A nanobody against a bacterial carrier domain

A serine, set between an aspartate and a leucine, marked our site on the target, a bacterial carrier domain-containing protein.

Target sequence: MLNLEQQIKDAMQQVAELSDCQLVESINPDTLLLECGLDSLGYAMLVAQLEEDLGYDPFTELALDTYPSTFAEFLAMYQQCANN

Starting nanobody: EVQLVESGGGLVQPGGSLRLSCAASGFTISLSNVIGWVRRAPGKGEELVAYIILLFGDTWYADSVKGRFTISADISKNTAYLQMNSLRVEDTAVYYCARLRLLGYPGYLADYWGQGTLVTVSS

Here is the predicted structure of the unmutated complex.
Amino acid sequence: MLNLEQQIKDAMQQVAELSDCQLVESINPDTLLLECGLDSLGYAMLVAQLEEDLGYDPFTELALDTYPSTFAEFLAMYQQCANN
Amino acid sequence: EVQLVESGGGLVQPGGSLRLSCAASGFTISLSNVIGWVRRAPGKGEELVAYIILLFGDTWYADSVKGRFTISADISKNTAYLQMNSLRVEDTAVYYCARLRLLGYPGYLADYWGQGTLVTVSS
Repeated sequence: MLNLEQQIKDAMQQVAELSDCQLVESINPDTLLLECGLDSLGYAMLVAQLEEDLGYDPFTELALDTYPSTFAEFLAMYQQCANN
Repeated sequence: EVQLVESGGGLVQPGGSLRLSCAASGFTISLSNVIGWVRRAPGKGEELVAYIILLFGDTWYADSVKGRFTISADISKNTAYLQMNSLRVEDTAVYYCARLRLLGYPGYLADYWGQGTLVTVSS
């Protein structure tokens, strides 16, 4: 149905609504995550929402110790876990 | 097999300090996690005391403890901490460590709970 990129964008919109935040108009591959409109709570909610939707959490699966900078890097984490 | 194990509770006089520890076992605390402390006192309901959002290290405190309690985490030790200063009789409770899933304001769920550690503040 929806591809992974669209699933992530849809979840970002849902979280923004729940957090009373407003996302930027357009999220492109090089868009900085810290400038998208979500705060730290919003990103925690986003990852939790995606774990519920997708069944996995790349931060846990890959033992990541840094947050990605761009949307493309964020998407790539999920793509890596989706392939295995 | 997934566990959160609290320690550091005990009897302390008003004005004293305690440091609670919450060691994770069976999973590794990750940046995506929110770790929090919830307390239950006799005759009162559950109160969310504090949490830390590991993504950027942001913290939140209930008004009842703000300025007196500090939450922190050491990912290399797979452990979260609650430093409690200037303790009051009203802080007497069983303190539970939890991994939280925030559902948006005002809701949350805890998907992992500790067994609790008793803190008694009494002269």

That serine was the target's Ser40, and it faced the binder's CDR2 loop. Numbering ran sequentially along each chain, not by an antibody scheme. Every structure and binding outcome here was computed, and none was measured. Each mutant was built on the current lead, initially the starting nanobody.

Mutant 1. We began with Ser32Asn and Leu55Ile. In CDR1, Ser32 hydrogen-bonded to target Asp57 and touched Phe59; in CDR2, Leu55 lay against target Tyr43, Phe59 and Tyr67. Carrying both mutations, the binder was predicted to attach less firmly. No reliable pose emerged to explain why.

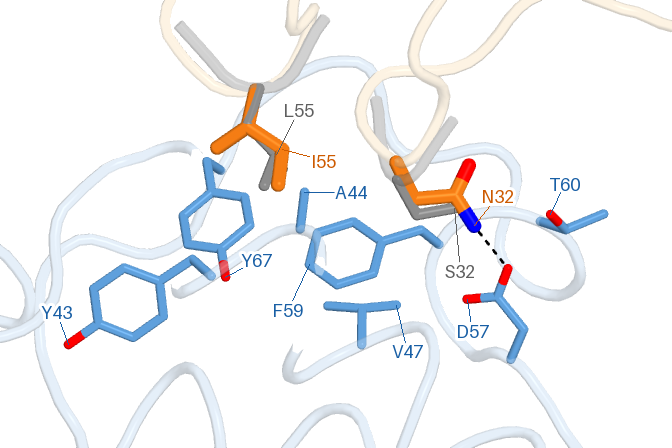
Ser32Asn and Leu55Ile near target Tyr43, Asp57 and Phe59, with old side chains gray, new ones orange and target residues blue. Only one of the repeated predictions is pictured each time, with dashes for its possible hydrogen bonds; some don't hold up in repeat predictions, and the text doesn't count them.

Mutant 2. Ile53Leu and Asp58Gln changed CDR2, where Ile53 touched target Ser40 and Leu41, and Asp58 hydrogen-bonded to that serine. The binder ended up with far worse predicted binding. Its placement was uncertain, but altered branching or a longer polar side chain may have fitted poorly.

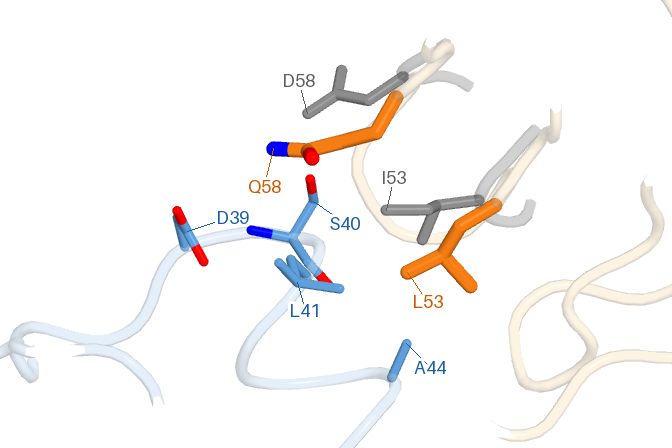
Ile53Leu and Asp58Gln, overlaid on the earlier pose, near target Ser40 and Leu41.

Mutant 3. Next came Phe56Tyr and Tyr105Arg. Phe56 in CDR2 nestled among target Leu34, Ser40, Tyr43 and Tyr67, while Tyr105 in CDR3 had no steady partner. This mutant was expected to bind more avidly and became the current lead. Tyr56 hydrogen-bonded to the backbone of target Pro68, and Arg105 formed a salt bridge with target Asp39 while leaning on Leu41. Either could have helped.

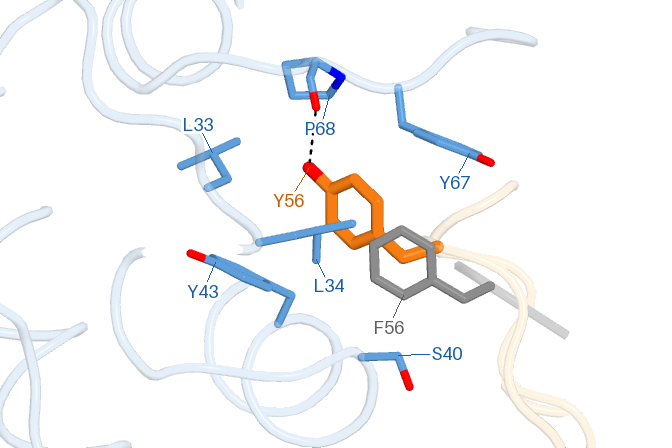
Phe56Tyr among target Leu34, Tyr43, Tyr67 and Pro68.

Mutant 4. Ser32Val removed the hydroxyl facing target Asp57, and Ile53Leu reshaped the contact with target Ser40 and Leu41. In the model, this form performed far worse than the current lead. Its contacts were unresolved, though valine's side chain could not have kept the hydrogen bond.

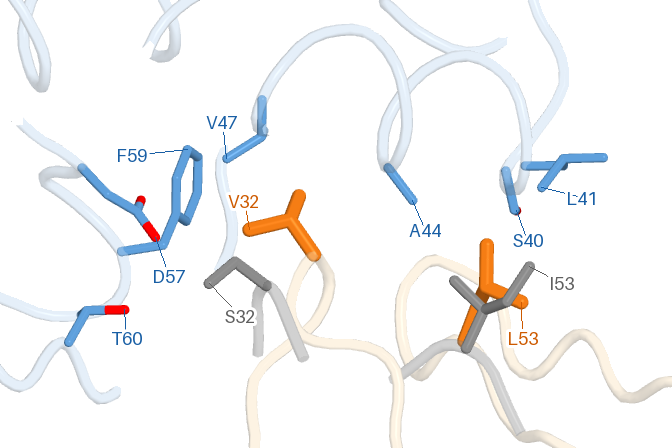
Ser32Val and Ile53Leu near target Ser40, Leu41 and Asp57.

Mutant 5. Val34Ile and Gly104Tyr changed residues that grazed target Ala44 and Met45, respectively. Alongside them, Tyr56Arg replaced the ring against target Tyr43 and Tyr67, and Asp58Ser shortened a partner of target Ser40. The variant showed sharply reduced predicted binding. Without a dependable pose, putting charge among those rings was only one suspect.

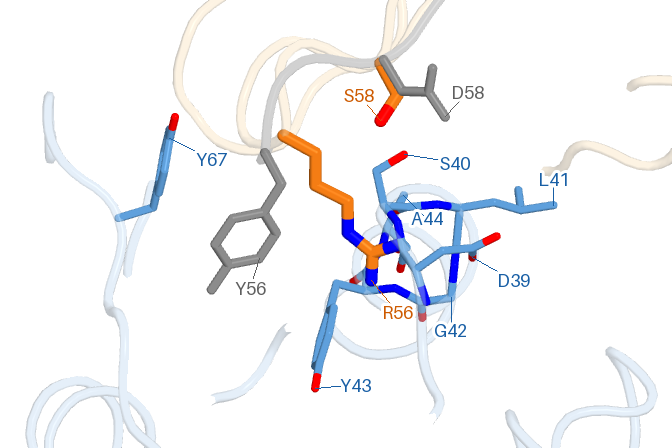
Tyr56Arg and Asp58Ser, overlaid on the earlier pose, near target Ser40, Tyr43 and Tyr67.

Mutant 6. Asp58Leu and Arg105Tyr replaced the residues bonded to target Ser40 and Asp39, respectively. With these, the binder was expected to attach far less firmly. It could not be placed reliably, but losing both polar links was a plausible cause.

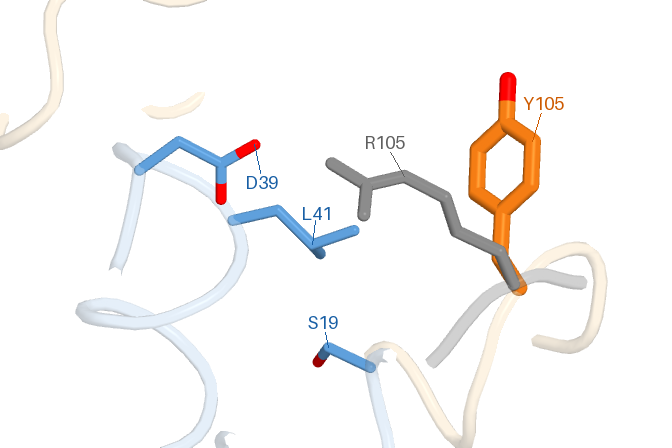
Arg105Tyr, overlaid on the earlier pose, near target Ser19, Asp39 and Leu41.

Mutant 7. Ser32Ile, Ile53Phe and Arg105Gln altered partners of target Asp57, Ser40 and Asp39, respectively, while Leu103Phe changed a residue brushing target Met45. Modelled binding ended up far worse. With no trustworthy pose, crowding could not be separated from lost polar bonds.

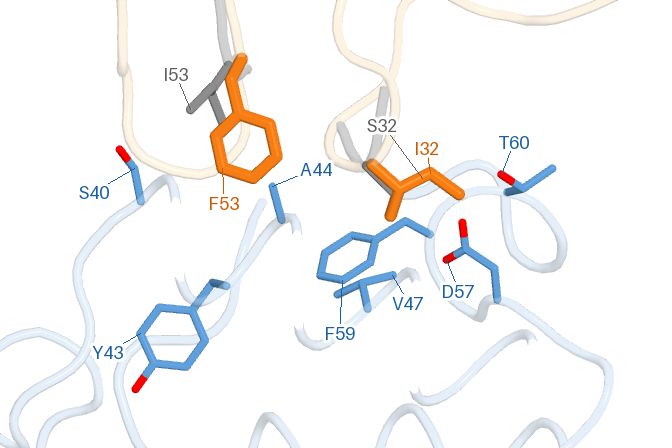
Ser32Ile and Ile53Phe, overlaid on the earlier pose, near target Ser40, Asp57 and Phe59.

Mutant 8. Gly104Leu enlarged a residue skimming target Met45, and Arg105Lys swapped the cation paired with target Asp39. The mutant was predicted to bind less avidly than the current lead. Its geometry stayed unclear; perhaps lysine could not mimic arginine's broad, flat tip, or the loop needed glycine's flexibility.

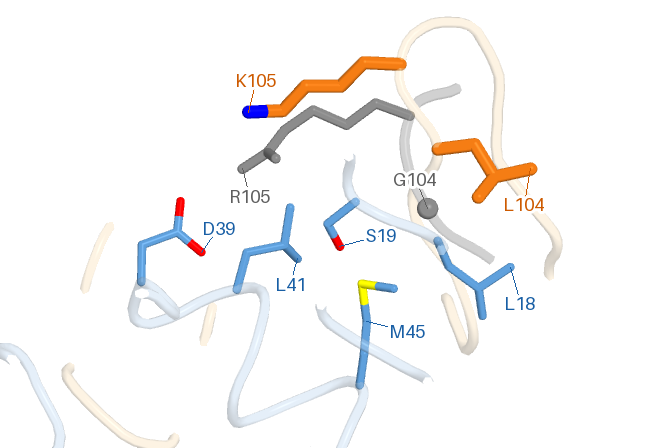
Arg105Lys and Gly104Leu near target Asp39, Leu41 and Met45.

Mutant 9. Tyr56Trp enlarged the ring against target Leu34, Tyr43 and Tyr67, and Leu102Phe changed a CDR3 contact with target Leu41. This form performed better in the model and became the current lead. Trp56 lost the bond to target Pro68 but reached Leu33 and Ser40. Phe102 spanned target Leu41 and Met45, and binder Arg105 now touched target Ser19. Broader hydrophobic packing probably contributed.

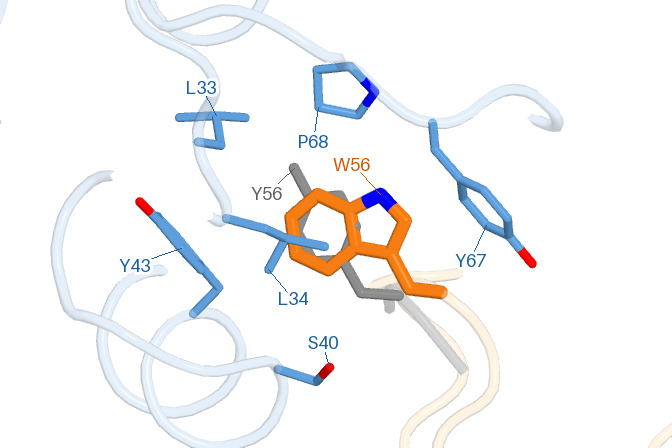
Tyr56Trp among target Leu33, Leu34, Tyr43 and Tyr67.

Mutant 10. Trp56Phe shrank the ring that reached target Leu33, and Gly107Asp changed a CDR3 residue without a steady contact. The variant showed essentially unchanged predicted binding and was not kept. Phe56 lost target Leu33, binder Leu54 lost its backbone bond to target Tyr67, and binder Asp107 found no partner. Tryptophan itself therefore seemed dispensable.

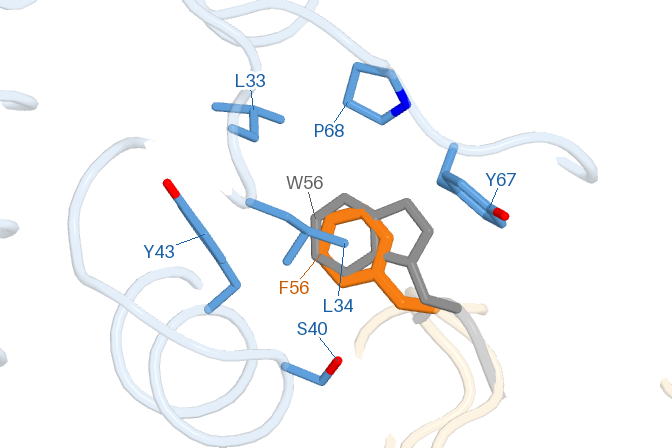
Trp56Phe among target Leu33, Leu34, Tyr43 and Tyr67.

Mutant 11. Trp56Phe, Phe102Leu and Arg105Tyr restored starting residues where the current lead reached target Leu33, Met45 and Asp39; Leu109Ser changed a residue with no lasting contact. The binder was predicted to attach less firmly. Those target contacts vanished, among others, and Tyr105 held nothing steadily, so reduced packing and the missing salt bridge were likely costs.

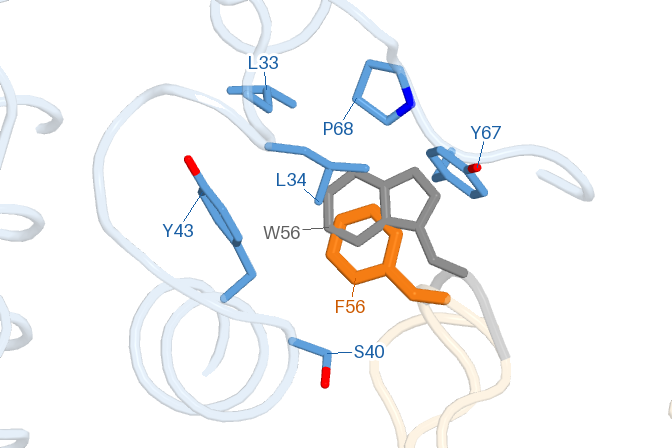
Trp56Phe near target Leu33, Ser40 and Tyr67.

Mutant 12. Ser30Thr in CDR1 and Asp58Gly in CDR2 replaced hydrogen-bond partners of target Thr60 and Ser40, respectively. Computed binding ended up worse. Both new residues made only glancing contact, and binder Trp56 slipped off target Ser40. A new backbone bond from binder Leu55 to that serine apparently did not compensate.

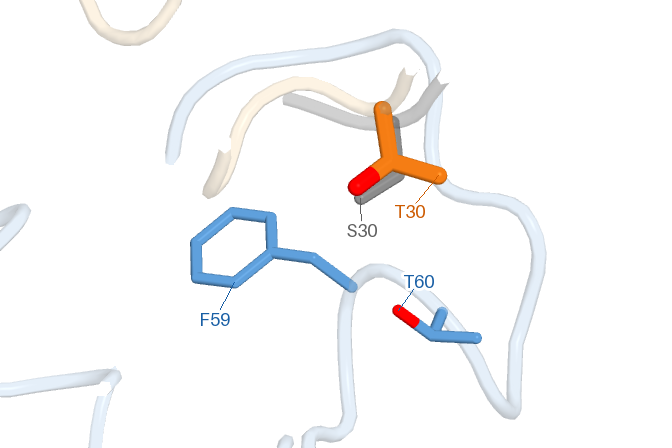
Ser30Thr beside target Phe59 and Thr60.

Mutant 13. Ser30Leu removed the hydroxyl facing target Thr60, and Arg101Asn changed a CDR3 residue lightly touching target Ala48 and Glu52. This mutant was expected to bind far less avidly. No clear pose emerged, though losing a hydrogen bond, or a positive charge near glutamate, might have mattered.

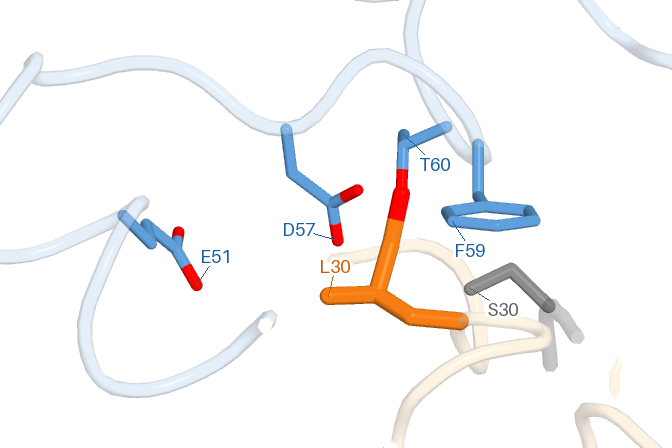
Ser30Leu near target Asp57, Phe59 and Thr60.

Mutant 14. Leu55Gln and Phe102His changed side chains resting on target Phe59 and on target Leu41 and Met45, respectively. In the prediction, this form performed far worse than the current lead. Its contacts were uncertain, but polar groups presumably suited these oily surfaces poorly.

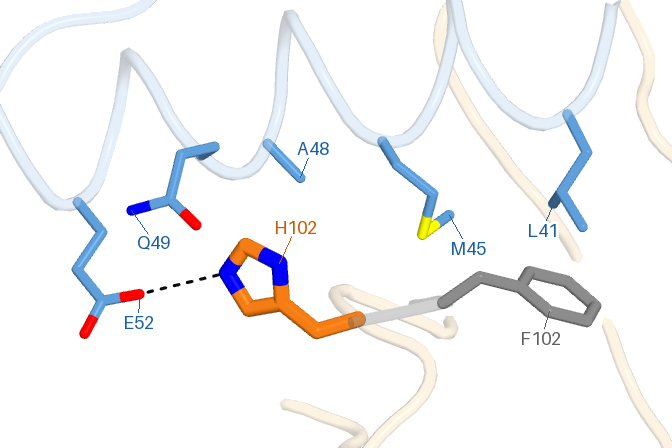
Phe102His near target Leu41, Met45 and Ala48.

Mutant 15. Leu31Arg changed a CDR1 residue against target Phe59, Asp65 and Tyr67. With it came Val34Leu near target Ala44, Ile53Leu against target Leu41, and Trp56Ile among the target's leucines and tyrosines. The variant showed greatly reduced predicted binding. Lacking a credible pose, we could not single out a cause.

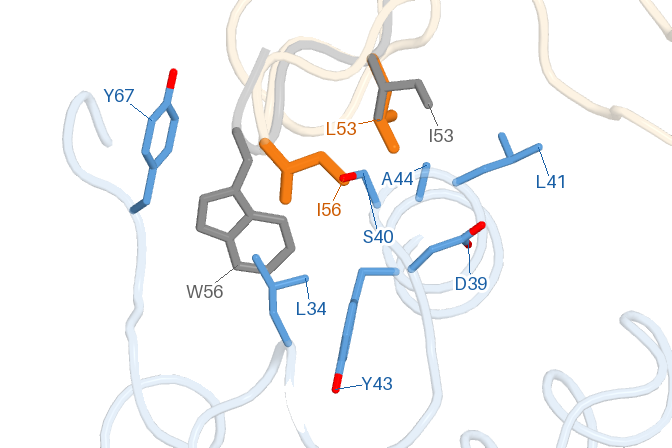
Trp56Ile and Ile53Leu, overlaid on the earlier pose, near target Leu41, Tyr43 and Tyr67.

Mutant 16. Ser32Asn and Asp58Tyr enlarged the residues hydrogen-bonded to target Asp57 and Ser40. Carrying them, the binder was predicted to attach far less firmly. The pose was unsettled, but either position may have lacked room.

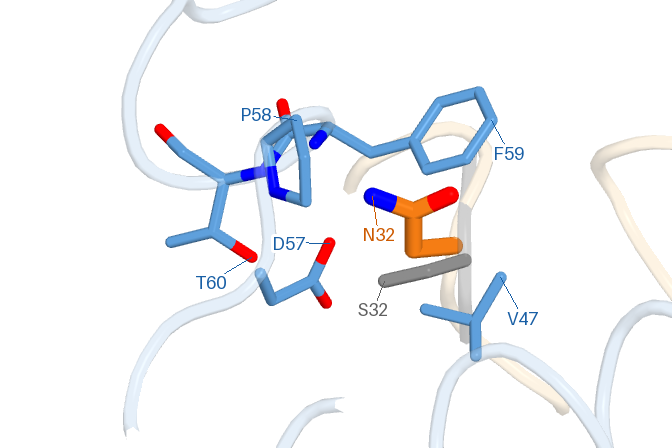
Ser32Asn, overlaid on the earlier pose, near target Val47, Asp57 and Phe59.

Mutant 17. Trp56Phe, Gly57Ser and Asp58Gly rewrote a CDR2 stretch that touched target Leu33, Leu34, Tyr43 and Tyr67 and hydrogen-bonded to Ser40. Pro106Thr changed a CDR3 residue with no steady partner. The mutant was expected to bind more avidly and became the current lead. The backbones of binder Leu55, Phe56 and Gly58 now bonded to target Ser40, while binder Ser57 made only slight contact and Thr106 nothing steady. This closer fit may have outweighed lost bonds to target Thr60 and Tyr67. Asp58Gly had also appeared in mutant 12, so its company seemed to matter.

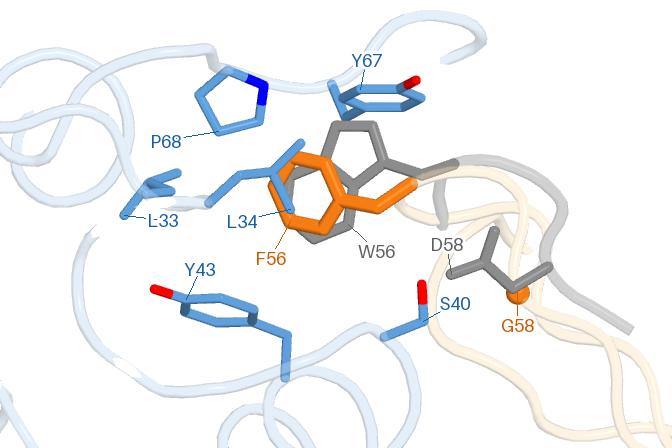
Trp56Phe and Asp58Gly near target Ser40, Tyr43 and Tyr67.

Mutant 18. Phe56Trp enlarged a residue whose backbone bonded to target Ser40, and Leu103Tyr changed one grazing target Leu18 and Met45. In the model, this form performed worse than the current lead. Tyr103 stayed peripheral, while Trp56 kept the packing but lost that backbone bond. The loss may have outweighed regained bonds to target Thr60 and Tyr67.

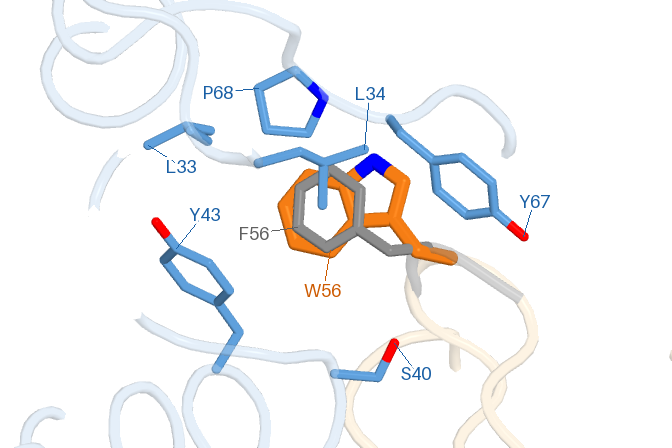
Phe56Trp near target Leu33, Ser40 and Tyr43.

Mutant 17 was the best design overall, with far better predicted binding than the start and a moderately confident interface. It carried Gly57Ser, Asp58Gly, Leu102Phe, Tyr105Arg and Pro106Thr, with position 56 back at phenylalanine.

Final nanobody: EVQLVESGGGLVQPGGSLRLSCAASGFTISLSNVIGWVRRAPGKGEELVAYIILLFSGTWYADSVKGRFTISADISKNTAYLQMNSLRVEDTAVYYCARLRFLGRTGYLADYWGQGTLVTVSS

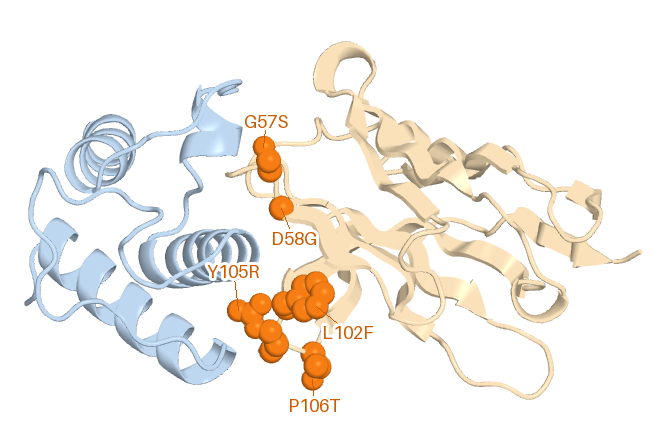
The final complex, with the target pale blue, the binder pale orange and side chains that differ from the start as orange spheres.

So what did this target want? The predictions favored a CDR2 backbone hydrogen-bonded to target Ser40, with Gly58 beside Ser57, hydrophobic Ile53 and Leu55, and an aromatic ring at 56, phenylalanine in the final loop. In CDR3, they favored Phe102 across target Leu41 and Met45, and Arg105 paired with target Asp39. In CDR1, they favored keeping Leu31 against target Phe59 and a small, polar Ser32 facing target Asp57.

They disfavored mutants that enlarged binder Ser30 or Ser32, replaced Ile53 or Arg105, removed the ring at 56, or made 55 and 102 polar. Because mutations always came in groups, each of these preferences remained an inference.